# Side-chain recognition between an antibody Fv and ThiS

The target was the bacterial thiamine biosynthesis protein ThiS.

Target sequence: MQITVNGEKREVRPGTTVAGLLKELGIDYRYMALERNRIIVPKQEYEKVVLQEGDEIEVVRFVGGG

Starting Fv, numbered sequentially along each chain: VH: QVQLVQSGAEVKKPGSSVKVSCKASGGSGRDLAANWVRQAPGQGLEWMGGIKLTYDTVNYAQKFQGRVTITADKSTSTAYMELSSLRSEDTAVYYCARQFKTGLSLDDWELVWGQGTTVTVSS VL: QSVLTQPPSASGTPGQRVTISCSGSSSNIGSEGVNWYQQLPGTAPKLLIYDDNKRYSGVPDRFSGSKSGTSASLAISGLQSEDEADYYCAAWDDSLNSEVFGGGIKLTVL

Modelled complex:
């Protein structure tokens, strides 16, 4: 199934979670925030939120302060 | 281009409190974080704490825990730092450093520093 | 005492390459991204380098960052008189749960 991550199209397996996507991208999410369809996904939900066809994912990096 | 304006210089007595504001204007970026860094005369930079606006979490340096409060008002694009129980060693320039998301890619962000607010604590 | 250690000063002549060091530990530089800031006299700091080696927007390519183990370096090639400033390294420290800075290094251009 196809999603968009930071404006670029990406294929993921059906059933992939937010946590699974971040692991595939090699992203340490301690220092990031993630929006799914312009809604913040709380970090506690990363393992529970299953990606859907056409999801728009935005990952942001914090610089300074952890 | 985002611009930050901090509140004006303050002269305070020991034991009082100060609240410094840091207002953003002139940009279209999404507010990500605000961090407060101070610099005593002739000294280096010292992180006090910060707020991550994306999930409303606040971290404080242990040295200031219990004396510092960091907040933000999203409707006015203003971040605040309040320091209580002031001492002479709190005399410093207080800077806000704020990060804004400017586009879609991971590196599309802007980090802007305020002009600094001088706080003088004298008895 | 700053958590990250920097020499108090450095100098160079126009056109030279200078390297500014920053020493930390496994709880900060060894595990977290390093940022570098420039502070001109009487002004707020400016970000030069983030995440060890990435240049911030608008920073000339003569500024570069690197990291080895628990030490980080900022290199300035083609040194110019306007590079005379204080330079700070910074990183998150996992054990202190805080951002930590070096003590700053005054770079003089002779």
């Amino acid at each position: 199934m196809q999603i968009t991550v930071n404006g670029e199209k990406r294929e993921v397996r059906p059933g992939t979670t937010v946590a699974g996507l971040l692991k595939e991208l090699g992203i340490d999410y301690r220092y990031m925030a993630l929006e799914r369809n312009r809604i913040i996904v709380p970090k506690q939900e990363y393992e529970k939120v299953v990606l859907q066809e056409g999801d728009e994912i935005e990952v942001v990096r914090f610089v300074g302060g952890g | 281009q985002v611009q930050l304006v901090q509140s004006g210089a303050e002269v305070k007595k020991p034991g009082s409190s100060v609240k410094v504001s840091c207002k953003a204007s002139g940009g279209s970026g999404r507010d990500l974080a605000a961090n407060w860094v101070r610099q005593a005369p002739g000294q280096g930079l010292e992180w006090m704490g910060g707020i991550k606006l994306t999930y409303d979490t606040v971290n404080y340096a242990q040295k200031f825990q219990g004396r510092v409060t960091i907040t933000a008002d999203k409707s006015t694009s203003t971040a605040y730092m309040e320091l209580s129980s002031l001492r002479s060693e709190d005399t410093a320039v207080y800077y806000c450093a704020r990060q804004f998301k400017t586009g879609l890619s991971l590196d599309d962000w802007e980090l802007v520093w305020g002009q600094g607010t001088t706080v003088t604590v004298s008895s | 005492q700053s958590v990250l250690t920097q020499p108090p000063s450095a100098s160079g002549t126009p056109g030279q390459r200078v390297t500014i060091s920053c020493s930390g530990s496994s709880s900060n530089i060894g595990s977290e991204g390093v940022n570098w800031y420039q502070q001109l006299p009487g002004t707020a700091p400016k970000l030069l380098i983030y995440d060890d080696n990435k240049r911030y927007s608008g920073v000339p390519d003569r500024f570069s960052g690197s990291k080895s183990g628990t030490s980080a370096s900022l290199a300035i090639s083609g040194l110019q008189s306007e590079d005379e400033a204080d330079y700070y390294c910074a990183a998150w420290d996992d054990s202190l749960n805080s951002e930590v800075f070096g003590g700053g290094i005054k770079l003089t251009v002779l």

All structures and binding effects described here were computed predictions and would need to be confirmed by experiment.

## The heavy chain around target Val60 and Phe62

The first variant carried heavy Lys101Leu in CDR-H3, where the lysine lay against target Glu58 and Val60. The modelled interface was essentially unchanged, and the starting design was retained. Leucine only grazed Glu58, which suggested that the lysine's contacts were dispensable or offset by small shifts elsewhere.

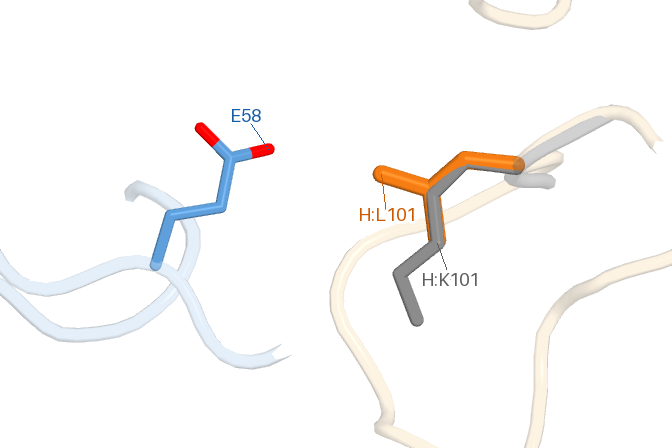
Heavy Lys101Leu near target Glu58, with the old binder laid onto the new pose, the old side chain in gray, the new in orange and the target in blue. Only one of the repeated predictions is pictured each time, with dashes for its possible hydrogen bonds; a bond that most other predictions lack is treated as absent in the text.

Heavy Thr54Val altered a CDR-H2 residue that touched target Ala33 and Phe62. The modelled interface improved, making this the best design so far. Valine kept both contacts and added target Ile40. It has nearly the shape of threonine, with a methyl in place of the hydroxyl, and probably suited this nonpolar patch better.

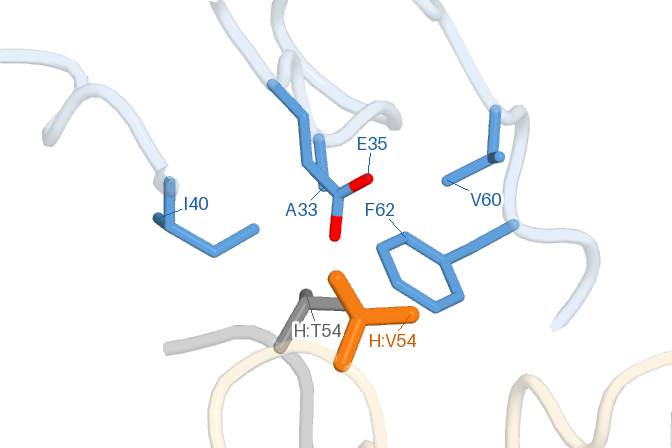
Heavy Thr54Val among target Ala33, Ile40, Val60 and Phe62.

Next door, heavy Tyr55Glu removed a side chain that hydrogen-bonded to the backbone of target Met32 and rested on Ala33, Ile40 and Phe62. The mutation improved the modelled interface and was carried forward. Glutamate kept only the Ala33 and Phe62 contacts, and heavy Lys52 lost a hydrogen bond to target Gly65, so the contacts alone did not explain the gain. Attraction to nearby target Lys43 was a plausible cause.

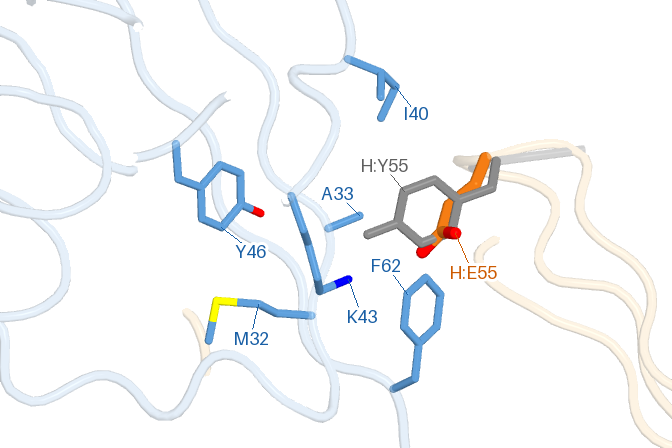
Heavy Tyr55Glu with target Met32, Ala33, Ile40, Lys43 and Phe62.

Heavy Val54Ile added one carbon to the valine, which now sat against target Val60 and Phe62. The modelled interface held steady, and valine stayed. Isoleucine also reached target Glu35, a charged partner that presumably offered little to extra hydrocarbon.

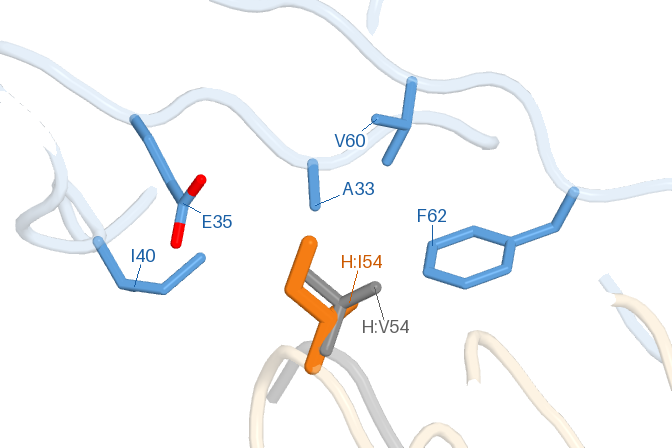
Heavy Val54Ile beside target Glu35, Val60 and Phe62.

In CDR-H1, heavy Leu32Phe enlarged a residue in contact with target Val60. The modelled interface deteriorated, and leucine was kept. The ring still met Val60, and heavy Lys101 gained a contact with target Glu58, but heavy Leu106 and light Tyr50 lost their packing against target Arg61, as did light Glu99 against target Gly65. The bulkier ring may have shifted how the whole target was seated.

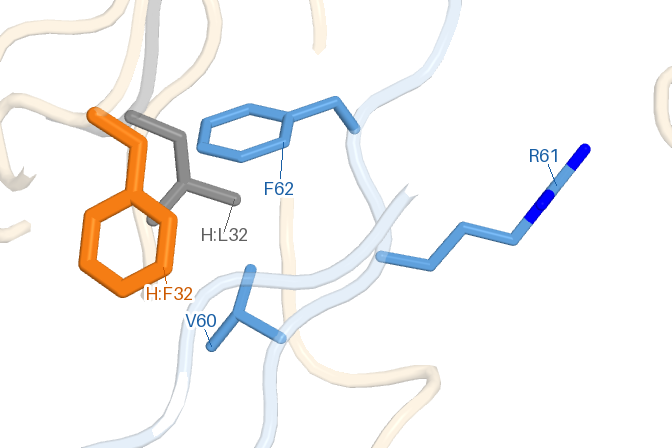
Heavy Leu32Phe next to target Val60, Arg61 and Phe62.

Heavy Val54Phe put an aromatic ring where valine touched target Val60 and Phe62. No appreciable change in the modelled interface followed, so valine remained. Phenylalanine kept those partners and spread over target Ala33, Leu34, Glu35, Ile40 and Glu58. The cost of covering acidic groups may have cancelled the benefit of wider packing.

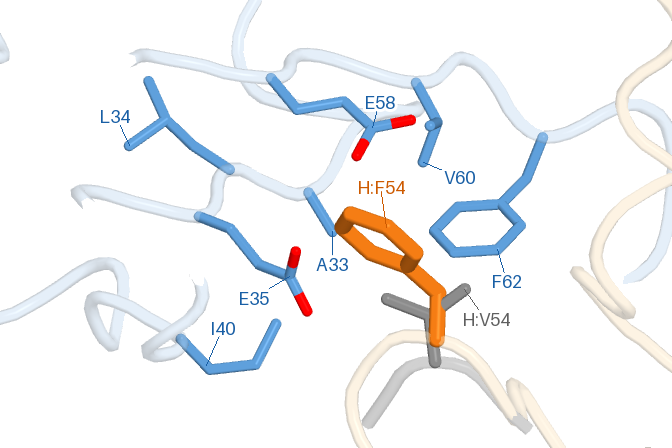
Heavy Val54Phe with target Ala33, Leu34, Glu35, Ile40, Glu58, Val60 and Phe62.

Heavy Gln99Glu introduced a charge in CDR-H3, where glutamine hydrogen-bonded to the backbone of target Arg61 and Val63 and leaned on Phe62. The modelled interface was much the same, and the mutation was set aside. Glutamate lost the Arg61 bond, probably because it lacks a hydrogen-bond donor, but kept the Val63 bond and packed against both Phe62 and Val63.

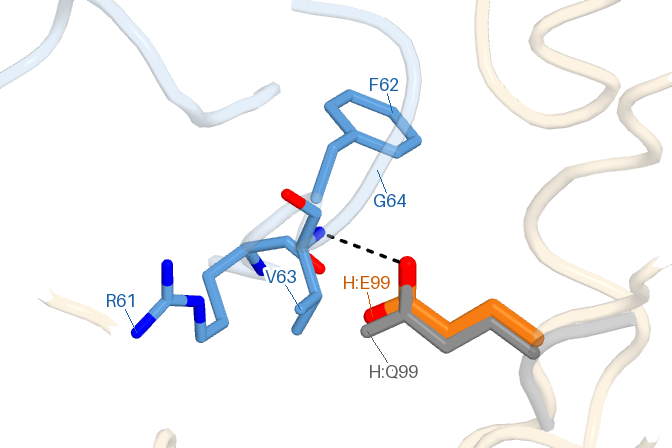
Heavy Gln99Glu along target Arg61, Phe62, Val63 and Gly64.

Heavy Glu55Phe replaced the glutamate lying against target Ala33 and Phe62. The modelled interface deteriorated sharply, and glutamate was retained. Phenylalanine added target Ile40, but heavy Leu106 lost touch with target Val60 and Arg61, and light Gly33 lost its hydrogen bond to target Tyr31. Since tyrosine had also fared worse than glutamate, the site appeared to prefer a polar, ideally acidic, group to a ring.

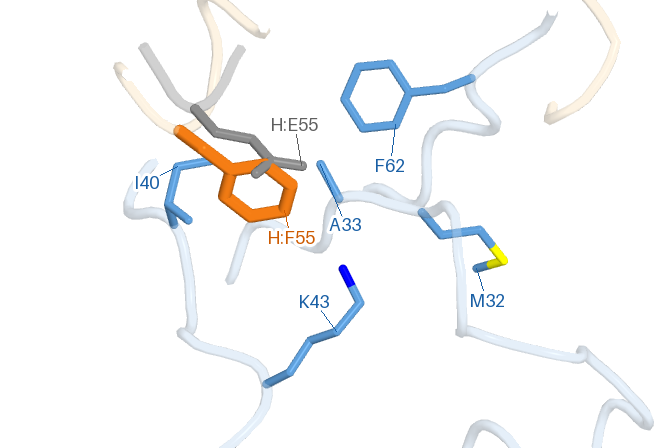
Heavy Glu55Phe with target Ala33, Ile40, Lys43 and Phe62.

## The light chain around target Arg30 and Tyr31

Light Gly33Tyr added a side chain in CDR-L1, where the glycine backbone hydrogen-bonded to target Tyr31. With this mutation the modelled interface improved, and the variant became the best design so far. Tyrosine preserved the bond and packed against Tyr31, a likely source of the gain. Elsewhere, heavy Trp109 took over from light Tyr50 against target Arg61, and heavy Val54 lost contact with target Phe62.

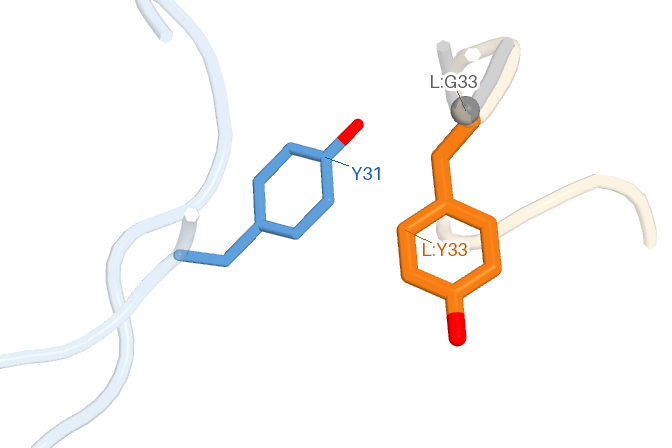
Light Gly33Tyr beside target Tyr31.

Light Tyr56His changed a CDR-L2 residue that made no lasting contact with the target. It left the modelled interface about as it was and was not adopted. Histidine also stayed out of reach, probably too far away to matter.

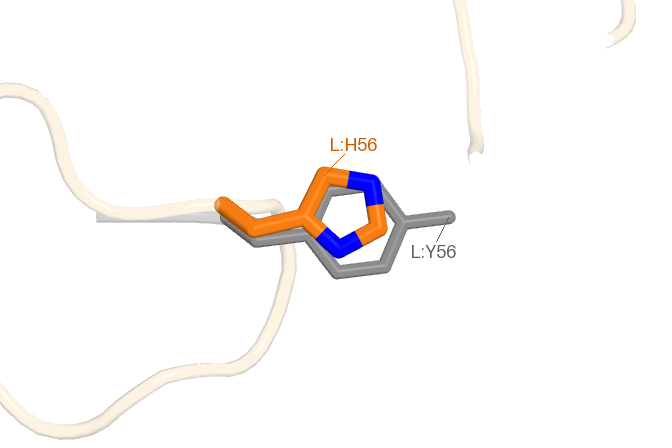
Light Tyr56His, with no target residue near enough to be drawn.

Light Tyr33Trp enlarged the residue that both touched target Tyr31 and bonded to it through the backbone. The modelled interface neither improved nor deteriorated, and tyrosine stayed. Tryptophan made the same two interactions, suggesting that one ring already covered the useful surface.

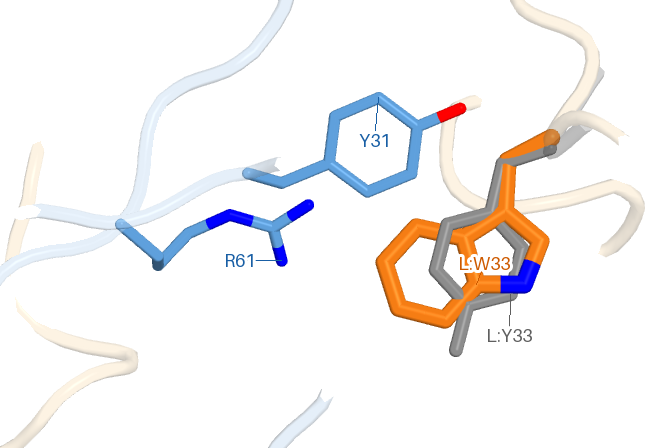
Light Tyr33Trp with target Tyr31 and Arg61.

Light Glu32His removed a CDR-L1 acid that formed a salt bridge with target Arg30 and a hydrogen bond with Tyr31. The modelled interface showed little change, so glutamate was kept. Histidine hydrogen-bonded to both residues and lay against Arg30, which apparently made up for the lost charge pair.

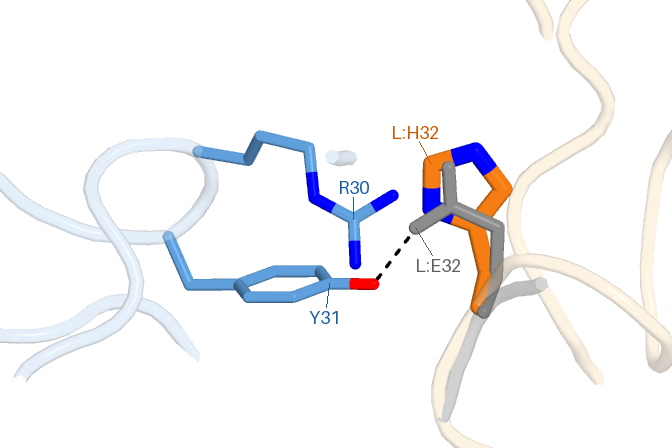
Light Glu32His facing target Arg30 and Tyr31.

## The target's glycine tail and the surface leading to it

In CDR-L3, light Glu99Asn shortened a residue that touched target Gly64 and Gly65 and hydrogen-bonded to the Gly65 backbone. The modelled interface remained comparable, and the mutation was not taken up. Asparagine gave up the packing but held the bond, so a polar group seemed sufficient without a charge.

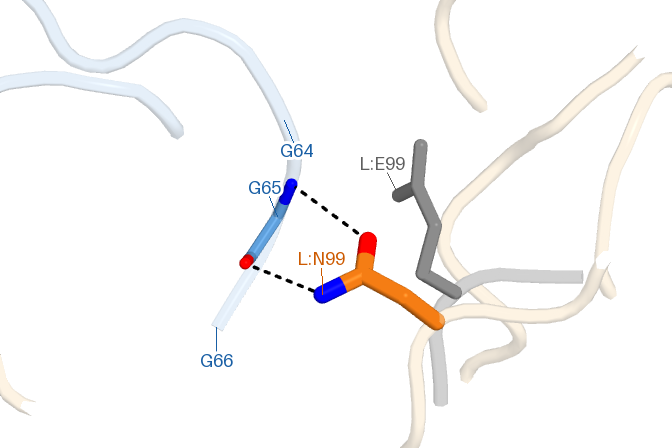
Light Glu99Asn at target Gly64, Gly65 and Gly66.

Heavy Leu106Trp added bulk in CDR-H3, where leucine nestled against target Ile27, Val59, Val60 and Arg61. This made no clear difference to the modelled interface, and leucine remained. Tryptophan kept all these partners and added target Met32. The patch seemed roomy, yet adequately filled by leucine.

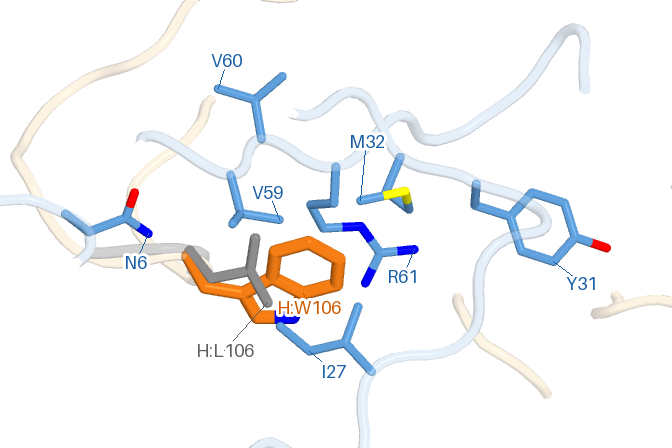
Heavy Leu106Trp among target Ile27, Met32, Val59, Val60 and Arg61.

Heavy Lys52Pro replaced a CDR-H2 lysine that lay along target Phe62 and hydrogen-bonded to the Gly66 backbone. The modelled interface deteriorated, and the variant was dropped. Proline still touched Phe62 but could not donate the bond. That loss, perhaps together with strain in the loop, was the likely cause.

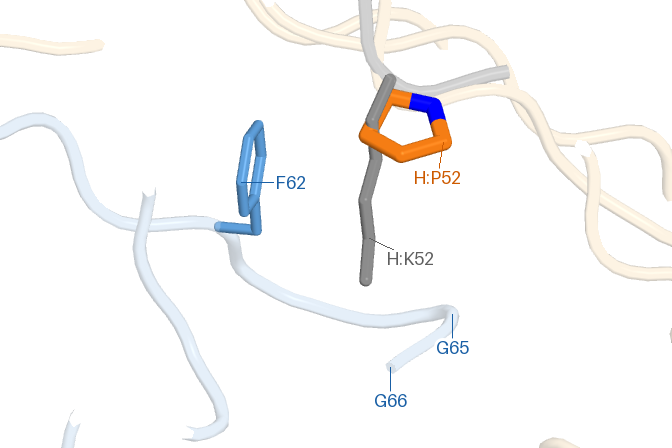
Heavy Lys52Pro with target Phe62, Gly65 and Gly66.

## The CDR3 loops beside target Arg30 and Arg61

Light Asp94Asn neutralized a CDR-L3 residue that by then only brushed target Arg30. The modelled interface was largely unaffected, and aspartate stayed. Asparagine made no persistent target contact, consistent with a marginal role for this position.

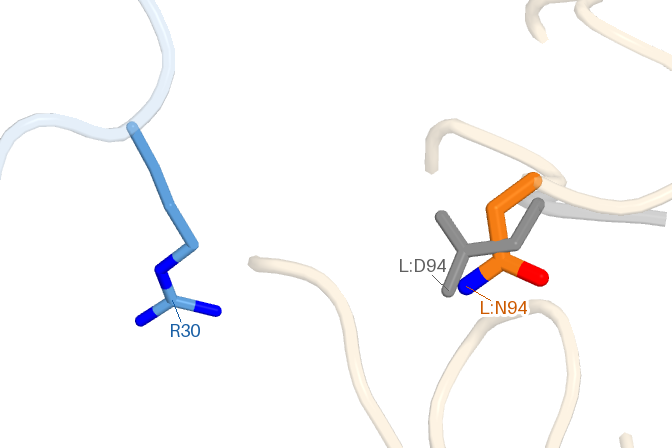
Light Asp94Asn near target Arg30.

Heavy Gln99Met put a nonpolar side chain in place of the glutamine that touched target Phe62 and bonded to the backbone of Arg61 and Val63. The modelled interface stayed level, and glutamine was retained. Methionine lost both bonds but packed against Phe62 and Val63, while light Tyr50 regained target Arg61. The added packing may have compensated for the bonds.

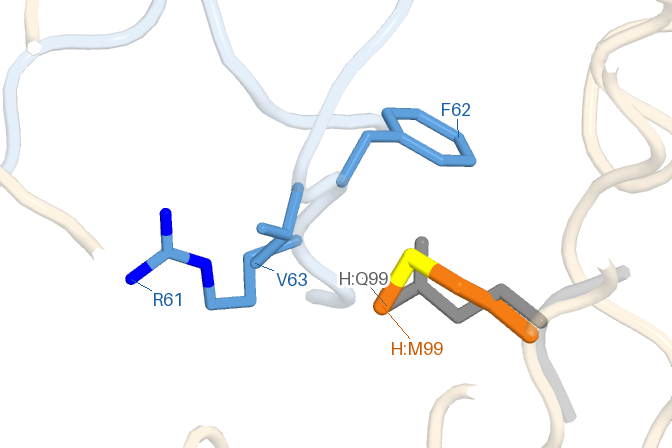
Heavy Gln99Met along target Arg61, Phe62 and Val63.

## The interface as a whole

The best design overall combined heavy Thr54Val, heavy Tyr55Glu and light Gly33Tyr. Its modelled interface was greatly improved over the start and was predicted with confidence.

Final sequence: VH: QVQLVQSGAEVKKPGSSVKVSCKASGGSGRDLAANWVRQAPGQGLEWMGGIKLVEDTVNYAQKFQGRVTITADKSTSTAYMELSSLRSEDTAVYYCARQFKTGLSLDDWELVWGQGTTVTVSS VL: QSVLTQPPSASGTPGQRVTISCSGSSSNIGSEYVNWYQQLPGTAPKLLIYDDNKRYSGVPDRFSGSKSGTSASLAISGLQSEDEADYYCAAWDDSLNSEVFGGGIKLTVL

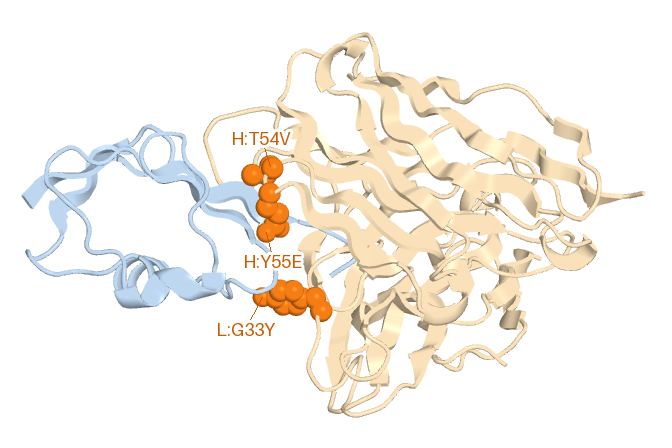
The final complex, with the target in pale blue, the binder in pale orange and the side chains that differ from the start as orange spheres.

The predictions favored a nonpolar residue at heavy 54, against target Ala33 and Val60, where valine was enough. At heavy 55 they favored glutamate, which formed a salt bridge with target Lys43 in the final model. At light 33 they favored an aromatic ring, either tyrosine or tryptophan, against target Tyr31.

Around these positions, the models favored keeping heavy Leu32 on target Val60 and heavy Lys52 bonded to the target's glycine tail. Heavy 106 accepted either leucine or tryptophan, light 32 and light 99 accepted other hydrogen-bonding residues, and heavy 99 could trade hydrogen bonds for packing. The salt bridges from heavy Arg30 to target Glu35 and from light Asp51 to target Arg61 were never tested, nor were heavy Trp47 and light Trp92 along the tail.

The predictions disfavored phenylalanine at heavy 32, proline at heavy 52 and, most strongly, phenylalanine at heavy 55. Enlarging a side chain that already packed against the target brought no predicted gain in binding, even when it added contacts.